# Shaping an antibody interface with PilZ

The target is the pilus assembly protein PilZ from Gemmobacter, possibly a single domain of it.

Target sequence: MLAAVPAVADPRITCRGPEGGHLGAGPACSSLTGLLAGRNVVVTLQLTRDEPQALAGRLIWQTTGGMVSGPIVEVTSADRPLDRRAGERLARGLVQVSDLP

Starting antibody Fv, with heavy and light chains each numbered sequentially: VH: QVQLQQPGAELVKPGASVKLSCKASGYTFTDYPMNWVKQRPGQGLEWIGNVYILIDMANYNEKFKNKATLTVDTSSSTAYMQLSSLTSDDSAFYYCVRQNGNKYDYWGQGTLVTVSA VL: EIVMTQAAPSVPVTPGESVSISCRSSKSLYEEGVPISLNWFLQRPGQSPQLLIYRLSNRASGVPDRFSGSGSETAFTLRTSRVEAEDVGVYYCMQHYELPLTFGSGTKLELK

All structures and outcomes here are computed predictions, untested by experiment.

## The CDR-H3 and CDR-L1 loops

Round 1 combines heavy G101A/K103R with light E32D, and the predicted call is far better. Heavy Lys103 and light Glu32 had no steady contact, whereas heavy Arg103 forms a salt bridge with target Asp99 and light Asp32 forms one with target Arg16. Heavy Ala101 gives up the glycine's backbone hydrogen bond to target Val97, while heavy Asp31 and Ile55 gain bonds to the target's helix. The new charge pairs plausibly outweigh this and a few other losses, though no swap is isolated. All three enter the running best.

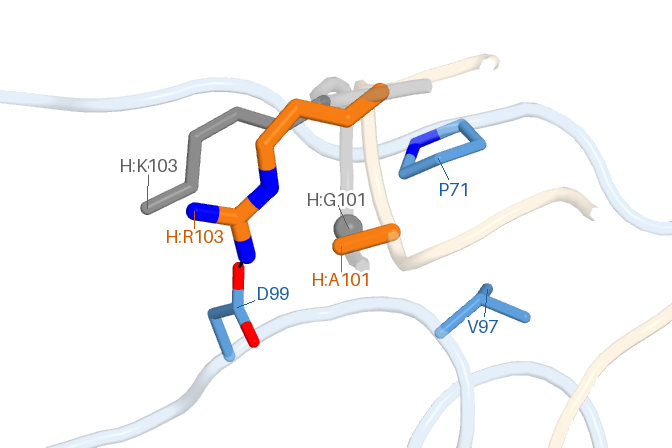
Heavy G101A/K103R beside target Pro71, Val97 and Asp99, with old side chains gray, new ones orange and target residues blue. Here and below, any dashes link polar atoms that lie close in one sampled model; some don't hold up in repeat predictions, and the text doesn't count them.

In round 2, light E31D/R55F greatly weakens predicted binding. Light Glu31 paired with target Arg58 and lay against Ile60, and light Arg55 rested on target Val68. Aspartate shortens the reach and phenylalanine removes a charge, but the variant has no reliable docked structure to show which matters.

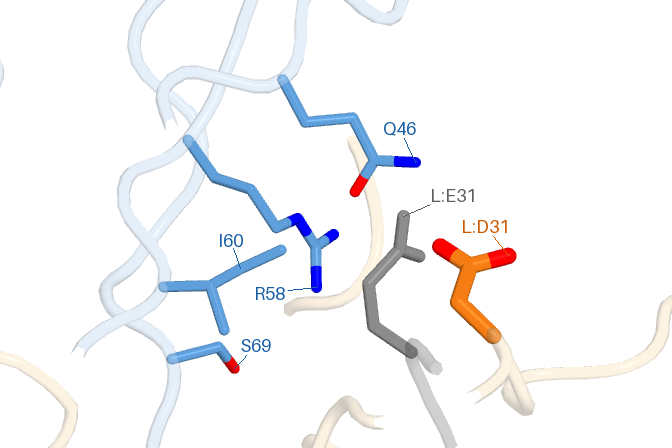
Light E31D near target Gln46, Arg58, Ile60 and Ser69.

## Around the helix and strands

Round 3 evaluates heavy D31Y/D56I with light D32M. This binder is predicted to bind far more weakly than the running best, and its placement is uncertain. Heavy Asp31 and Asp56 made backbone hydrogen bonds to target Gln96 and Arg89. Methionine cannot keep light Asp32's salt bridge, and removing three acids may suit this arginine-rich site poorly.

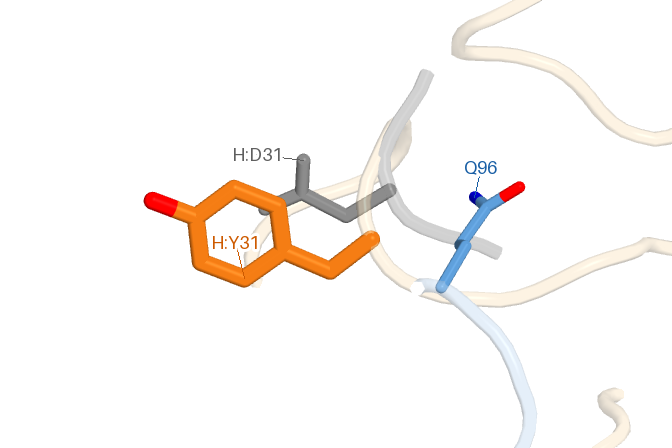
Heavy D31Y near target Gln96.

Per the model, round 4's heavy I55V with light V34M/Y97K probably impairs recognition severely. Heavy Ile55 lay along target Arg89, Arg92 and Gly93, light Val34 against target Ile60, Met67 and Val68, and light Tyr97 against target Arg58. A lysine there might repel the arginine, but no dependable pose emerges to confirm it.

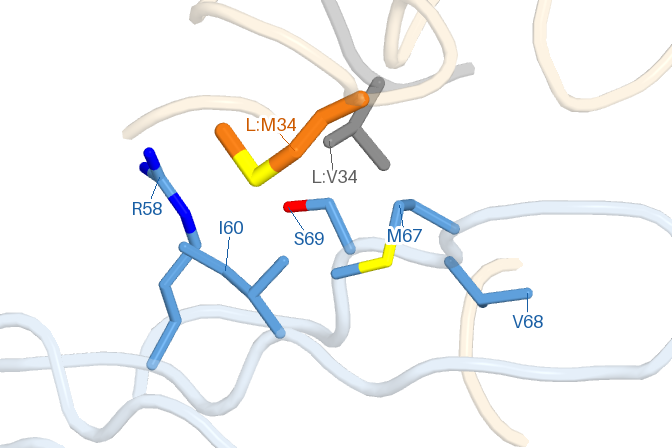
Light V34M among target Arg58, Ile60, Met67, Val68 and Ser69.

Round 5 pairs heavy N102G with light R55H, and the predicted call is far worse. The original residues leaned on target Pro71 and Val68, respectively. Glycine removes a side chain and histidine shortens one, which could loosen both contacts, although the model cannot place this variant with confidence.

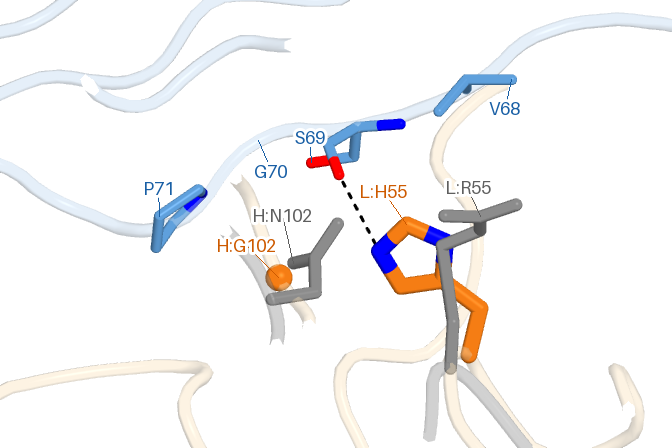
Heavy N102G and light R55H along target Val68, Ser69, Gly70 and Pro71.

## The CDR-L2 and CDR-H2 loops

In round 6, light A60Y strengthens predicted binding. Neither alanine nor tyrosine at this CDR-L2 position touches the target steadily, so the contacts do not explain the gain. The swap joins the running best.

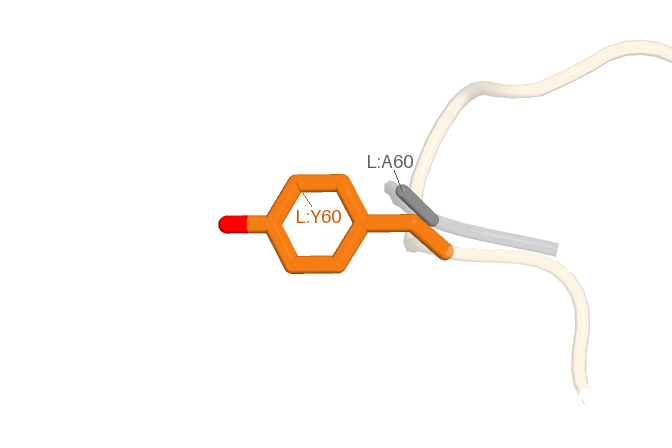
Light A60Y, with no target residue close enough to draw.

Round 7 evaluates heavy M57V. This binder is expected to bind about as strongly as the running best. Valine covers target Val75 as methionine did, suggesting that a smaller hydrophobic group suffices, although light Pro35 loses a backbone hydrogen bond to target Ser69. Methionine stays.

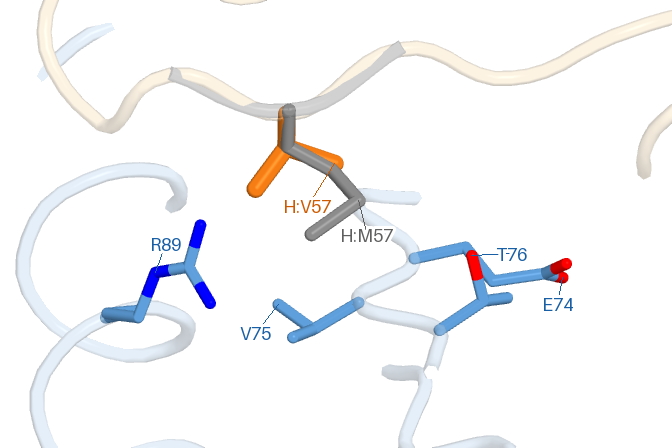
Heavy M57V near target Glu74, Val75, Thr76 and Arg89.

Per the model, round 8's heavy I55M probably leaves recognition intact. Methionine keeps the backbone bond to target Arg89 and the packing against Arg92, but no longer packs against Arg89 or Gly93. The helix seems to tolerate a differently shaped hydrophobic partner. Isoleucine is retained.

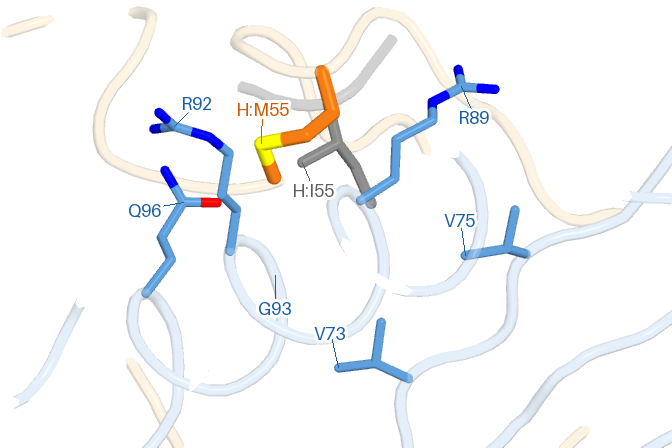
Heavy I55M beside target Arg89, Arg92, Gly93 and Gln96.

Round 9 makes heavy N59R, and the predicted call is no real difference. Asparagine bonded to the backbone of target Glu74. Arginine instead forms a salt bridge with that residue and a hydrogen bond to target Thr76, but also approaches the positive target Arg49. Attraction and repulsion may cancel, and the swap is not adopted.

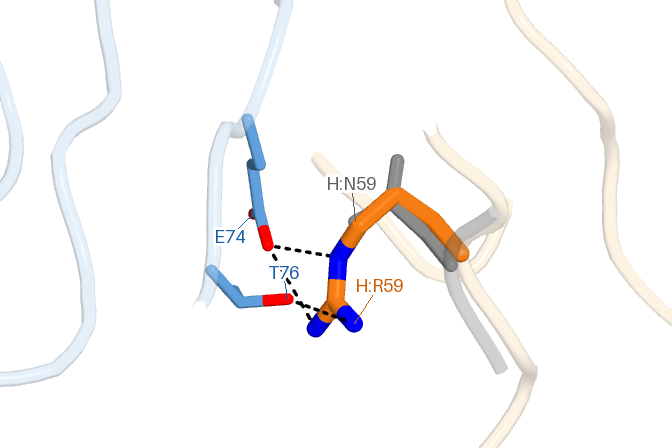
Heavy N59R with target Glu74 and Thr76.

In round 10, heavy Y52F leaves predicted binding essentially unchanged. Losing the hydroxyl removes a hydrogen bond to the backbone of target Ile72, yet the ring still lies against target Val73 and Val97 and now meets Gly93. The ring's packing appears to matter more than that bond. Tyrosine remains.

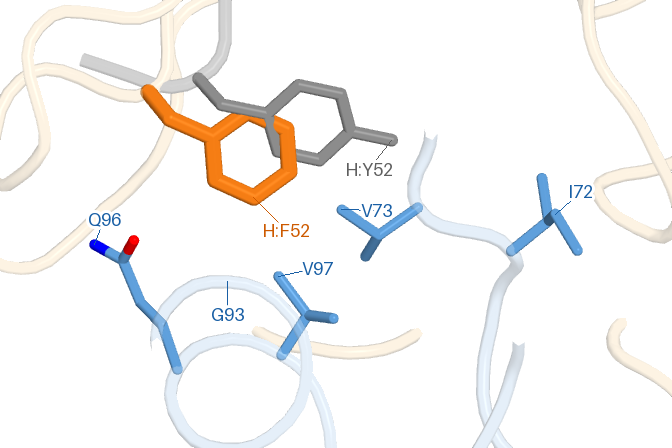
Heavy Y52F among target Ile72, Val73, Gly93, Gln96 and Val97.

## Both chains along the strands

Round 11 evaluates heavy Y52P with light E31N/I36F. This binder is predicted to bind far more weakly than the running best. Heavy Pro52 loses the tyrosine's contacts and only grazes target Gln96. Light Asn31 exchanges its contacts with target Arg58 and Ile60 for a hydrogen bond to Gln46, and light Phe36 loses isoleucine's hold on target Arg58. Both chains shed packing, so the cost may be shared.

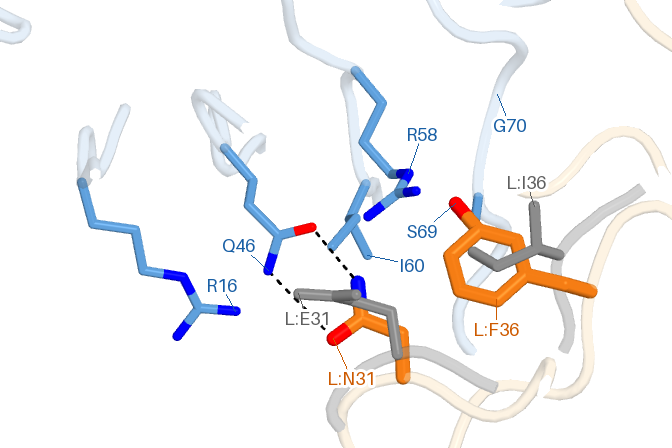
Light E31N/I36F near target Gln46, Arg58, Ile60 and Ser69.

Per the model, round 12's heavy M57V/N102D/R103K probably impairs recognition severely. The three positions lose their steady contacts with target Val75, Pro71 and Asp99, respectively. Because M57V alone is tolerated, suspicion falls on the CDR-H3 pair or on the combination. Lysine keeps the positive charge, yet, as in the starting design, forms no lasting salt bridge.

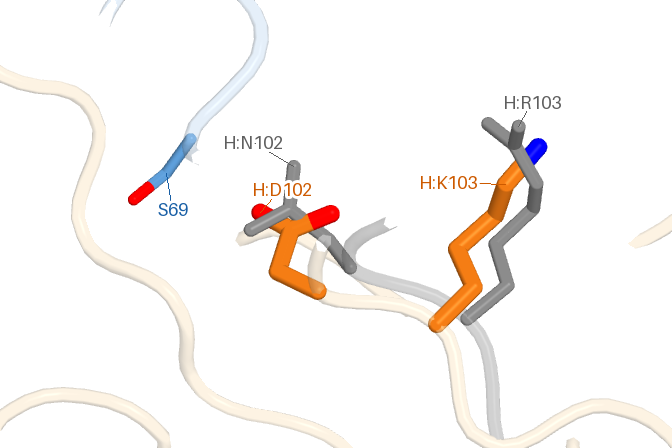
Heavy N102D/R103K near target Ser69, with the old binder laid onto the new pose.

Round 13 pairs heavy T30I with light I36V, and the predicted call is better. Heavy Ile30 keeps the bond to target Gln96, which runs through the backbone and so needs no polar side chain. Light Val36 still meets target Arg58, while neighbouring light Val34 gains contact with target Ser69. The smaller residue may let the loop settle closer, though the swaps cannot be credited separately. Both enter the running best.

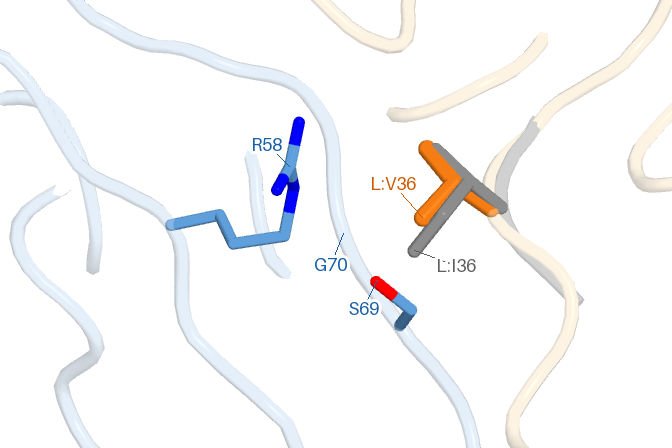
Light I36V beside target Arg58, Ser69 and Gly70.

## The heavy-chain loops and target Arg58

In round 14, heavy L54F/D56I/A101L greatly weakens predicted binding, and no trustworthy pose results. Heavy Leu54 rested on target Gln96, heavy Asp56 bonded to target Arg89, and heavy Ala101 lightly brushed target Pro71, Val97 and Asp99. Larger side chains may crowd these sites. D56I also appears in round 3, but is never tested alone.

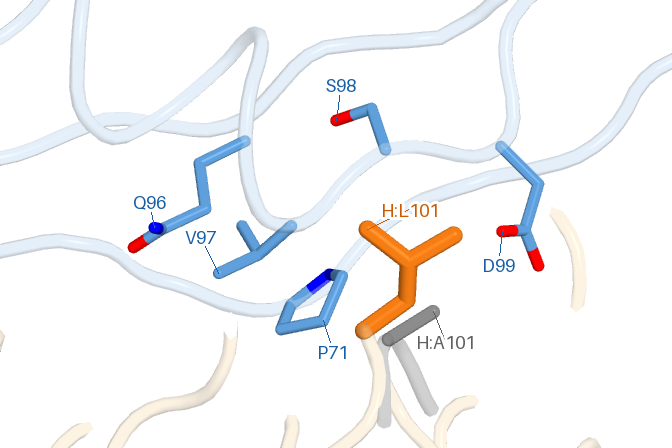
Heavy A101L near target Pro71, Val97 and Asp99, with the variant laid onto the earlier design's pose.

Round 15 evaluates heavy M57Q/Q99W. This binder is expected to bind far more weakly than the running best. Heavy Gln57 keeps methionine's contact with target Val75 and adds hydrogen bonds to Thr76 and Arg89. Heavy Trp99 presses on target Pro71, which glutamine only brushed. These added contacts do not explain the decline, though burying a polar group or accommodating a bulky ring could carry a cost.

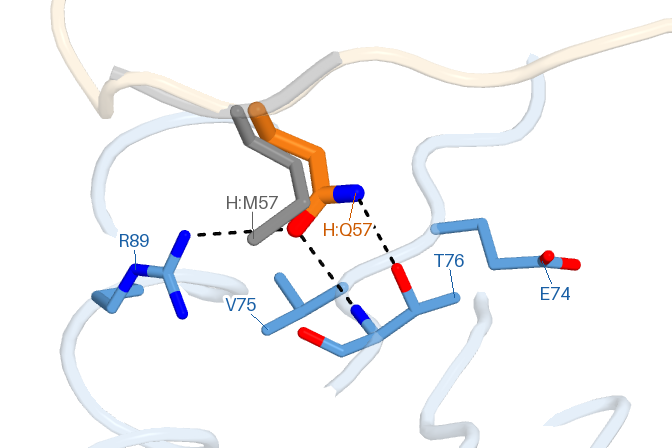
Heavy M57Q among target Glu74, Val75, Thr76 and Arg89.

Per the model, round 16's heavy Y52R with light V36F probably impairs recognition severely. Heavy Arg52 preserves tyrosine's contacts with target Ile72 and Val73, but brings a charge to a hydrophobic patch. Light Phe36 loses contact with target Arg58, as in round 11, hinting that a ring fits poorly there. Either swap could be responsible.

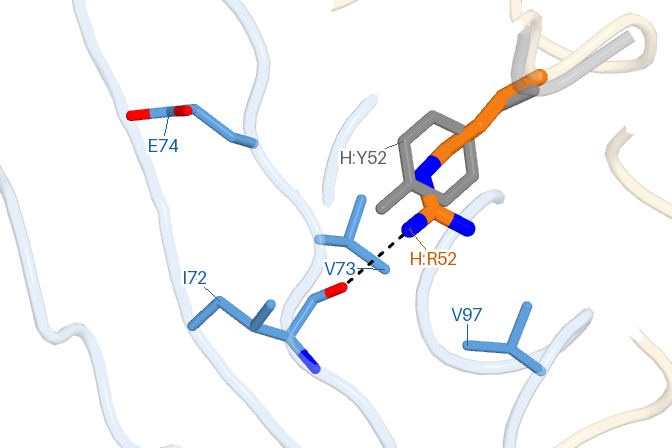
Heavy Y52R beside target Ile72, Val73, Glu74 and Val97.

Round 17 makes light E31Y, and the predicted call is no real difference. Tyrosine gives up the salt bridge to target Arg58, keeps the packing against Ile60, and both touches and hydrogen-bonds to Gln46. A negative charge is thus apparently dispensable if other contacts replace it. Glutamate stays.

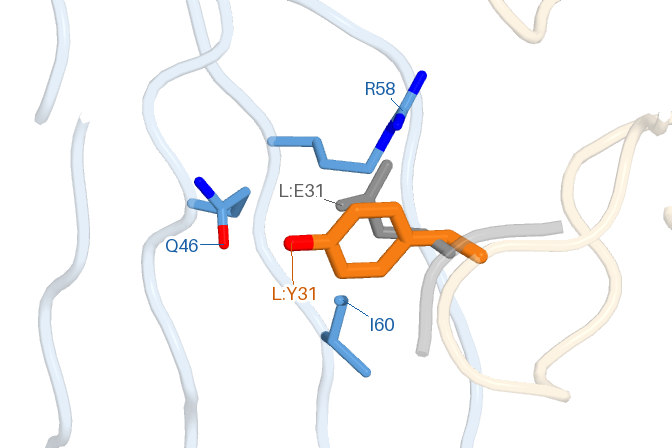
Light E31Y with target Gln46, Arg58 and Ile60.

## What PilZ asks of a binder

The overall best design comes from round 13 and carries heavy T30I/G101A/K103R with light E32D/I36V/A60Y. It is predicted to bind far better than the start, with a confidently modelled interface.

Final sequence: VH: QVQLQQPGAELVKPGASVKLSCKASGYTFIDYPMNWVKQRPGQGLEWIGNVYILIDMANYNEKFKNKATLTVDTSSSTAYMQLSSLTSDDSAFYYCVRQNANRYDYWGQGTLVTVSA VL: EIVMTQAAPSVPVTPGESVSISCRSSKSLYEDGVPVSLNWFLQRPGQSPQLLIYRLSNRYSGVPDRFSGSGSETAFTLRTSRVEAEDVGVYYCMQHYELPLTFGSGTKLELK

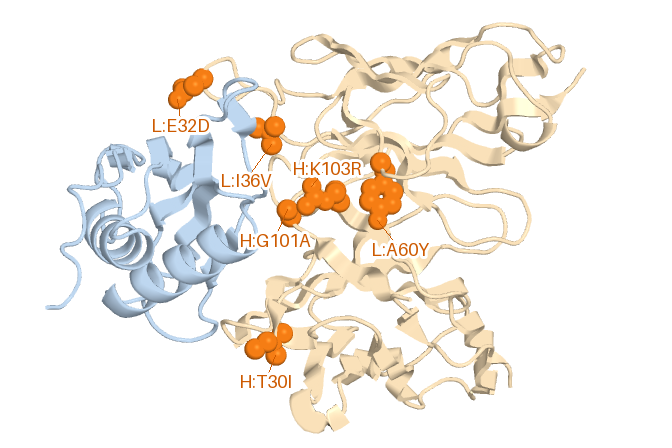
The whole final complex, with the target pale blue, the binder pale orange and side chains that differ from the start as orange spheres.

The predictions favor a packed centre flanked by charge pairs: heavy Arg103 with target Asp99, and light Asp32 with target Arg16. In the centre, they favor an aromatic ring at heavy 52 against target Val73, and hydrophobic side chains at heavy 55 and 57 against the helix and Val75. Heavy Asn102 covers target Pro71, while heavy 30, 31, 55 and 56 supply backbone hydrogen bonds to the helix.

On the light chain, they favor compact valines at 34 and 36, Tyr97 against target Arg58, Arg55 against target Val68, and a residue at 31 that reaches target Ile60, whether glutamate or tyrosine. Light Tyr60 helps without an evident contact.

The changes to avoid are less certain, since each appears only in combination: phenylalanine at light 36, proline or arginine at heavy 52, isoleucine at heavy 56, and added bulk or lost contacts in CDR-H3. Extra hydrogen bonds or salt bridges do not by themselves ensure stronger predicted binding.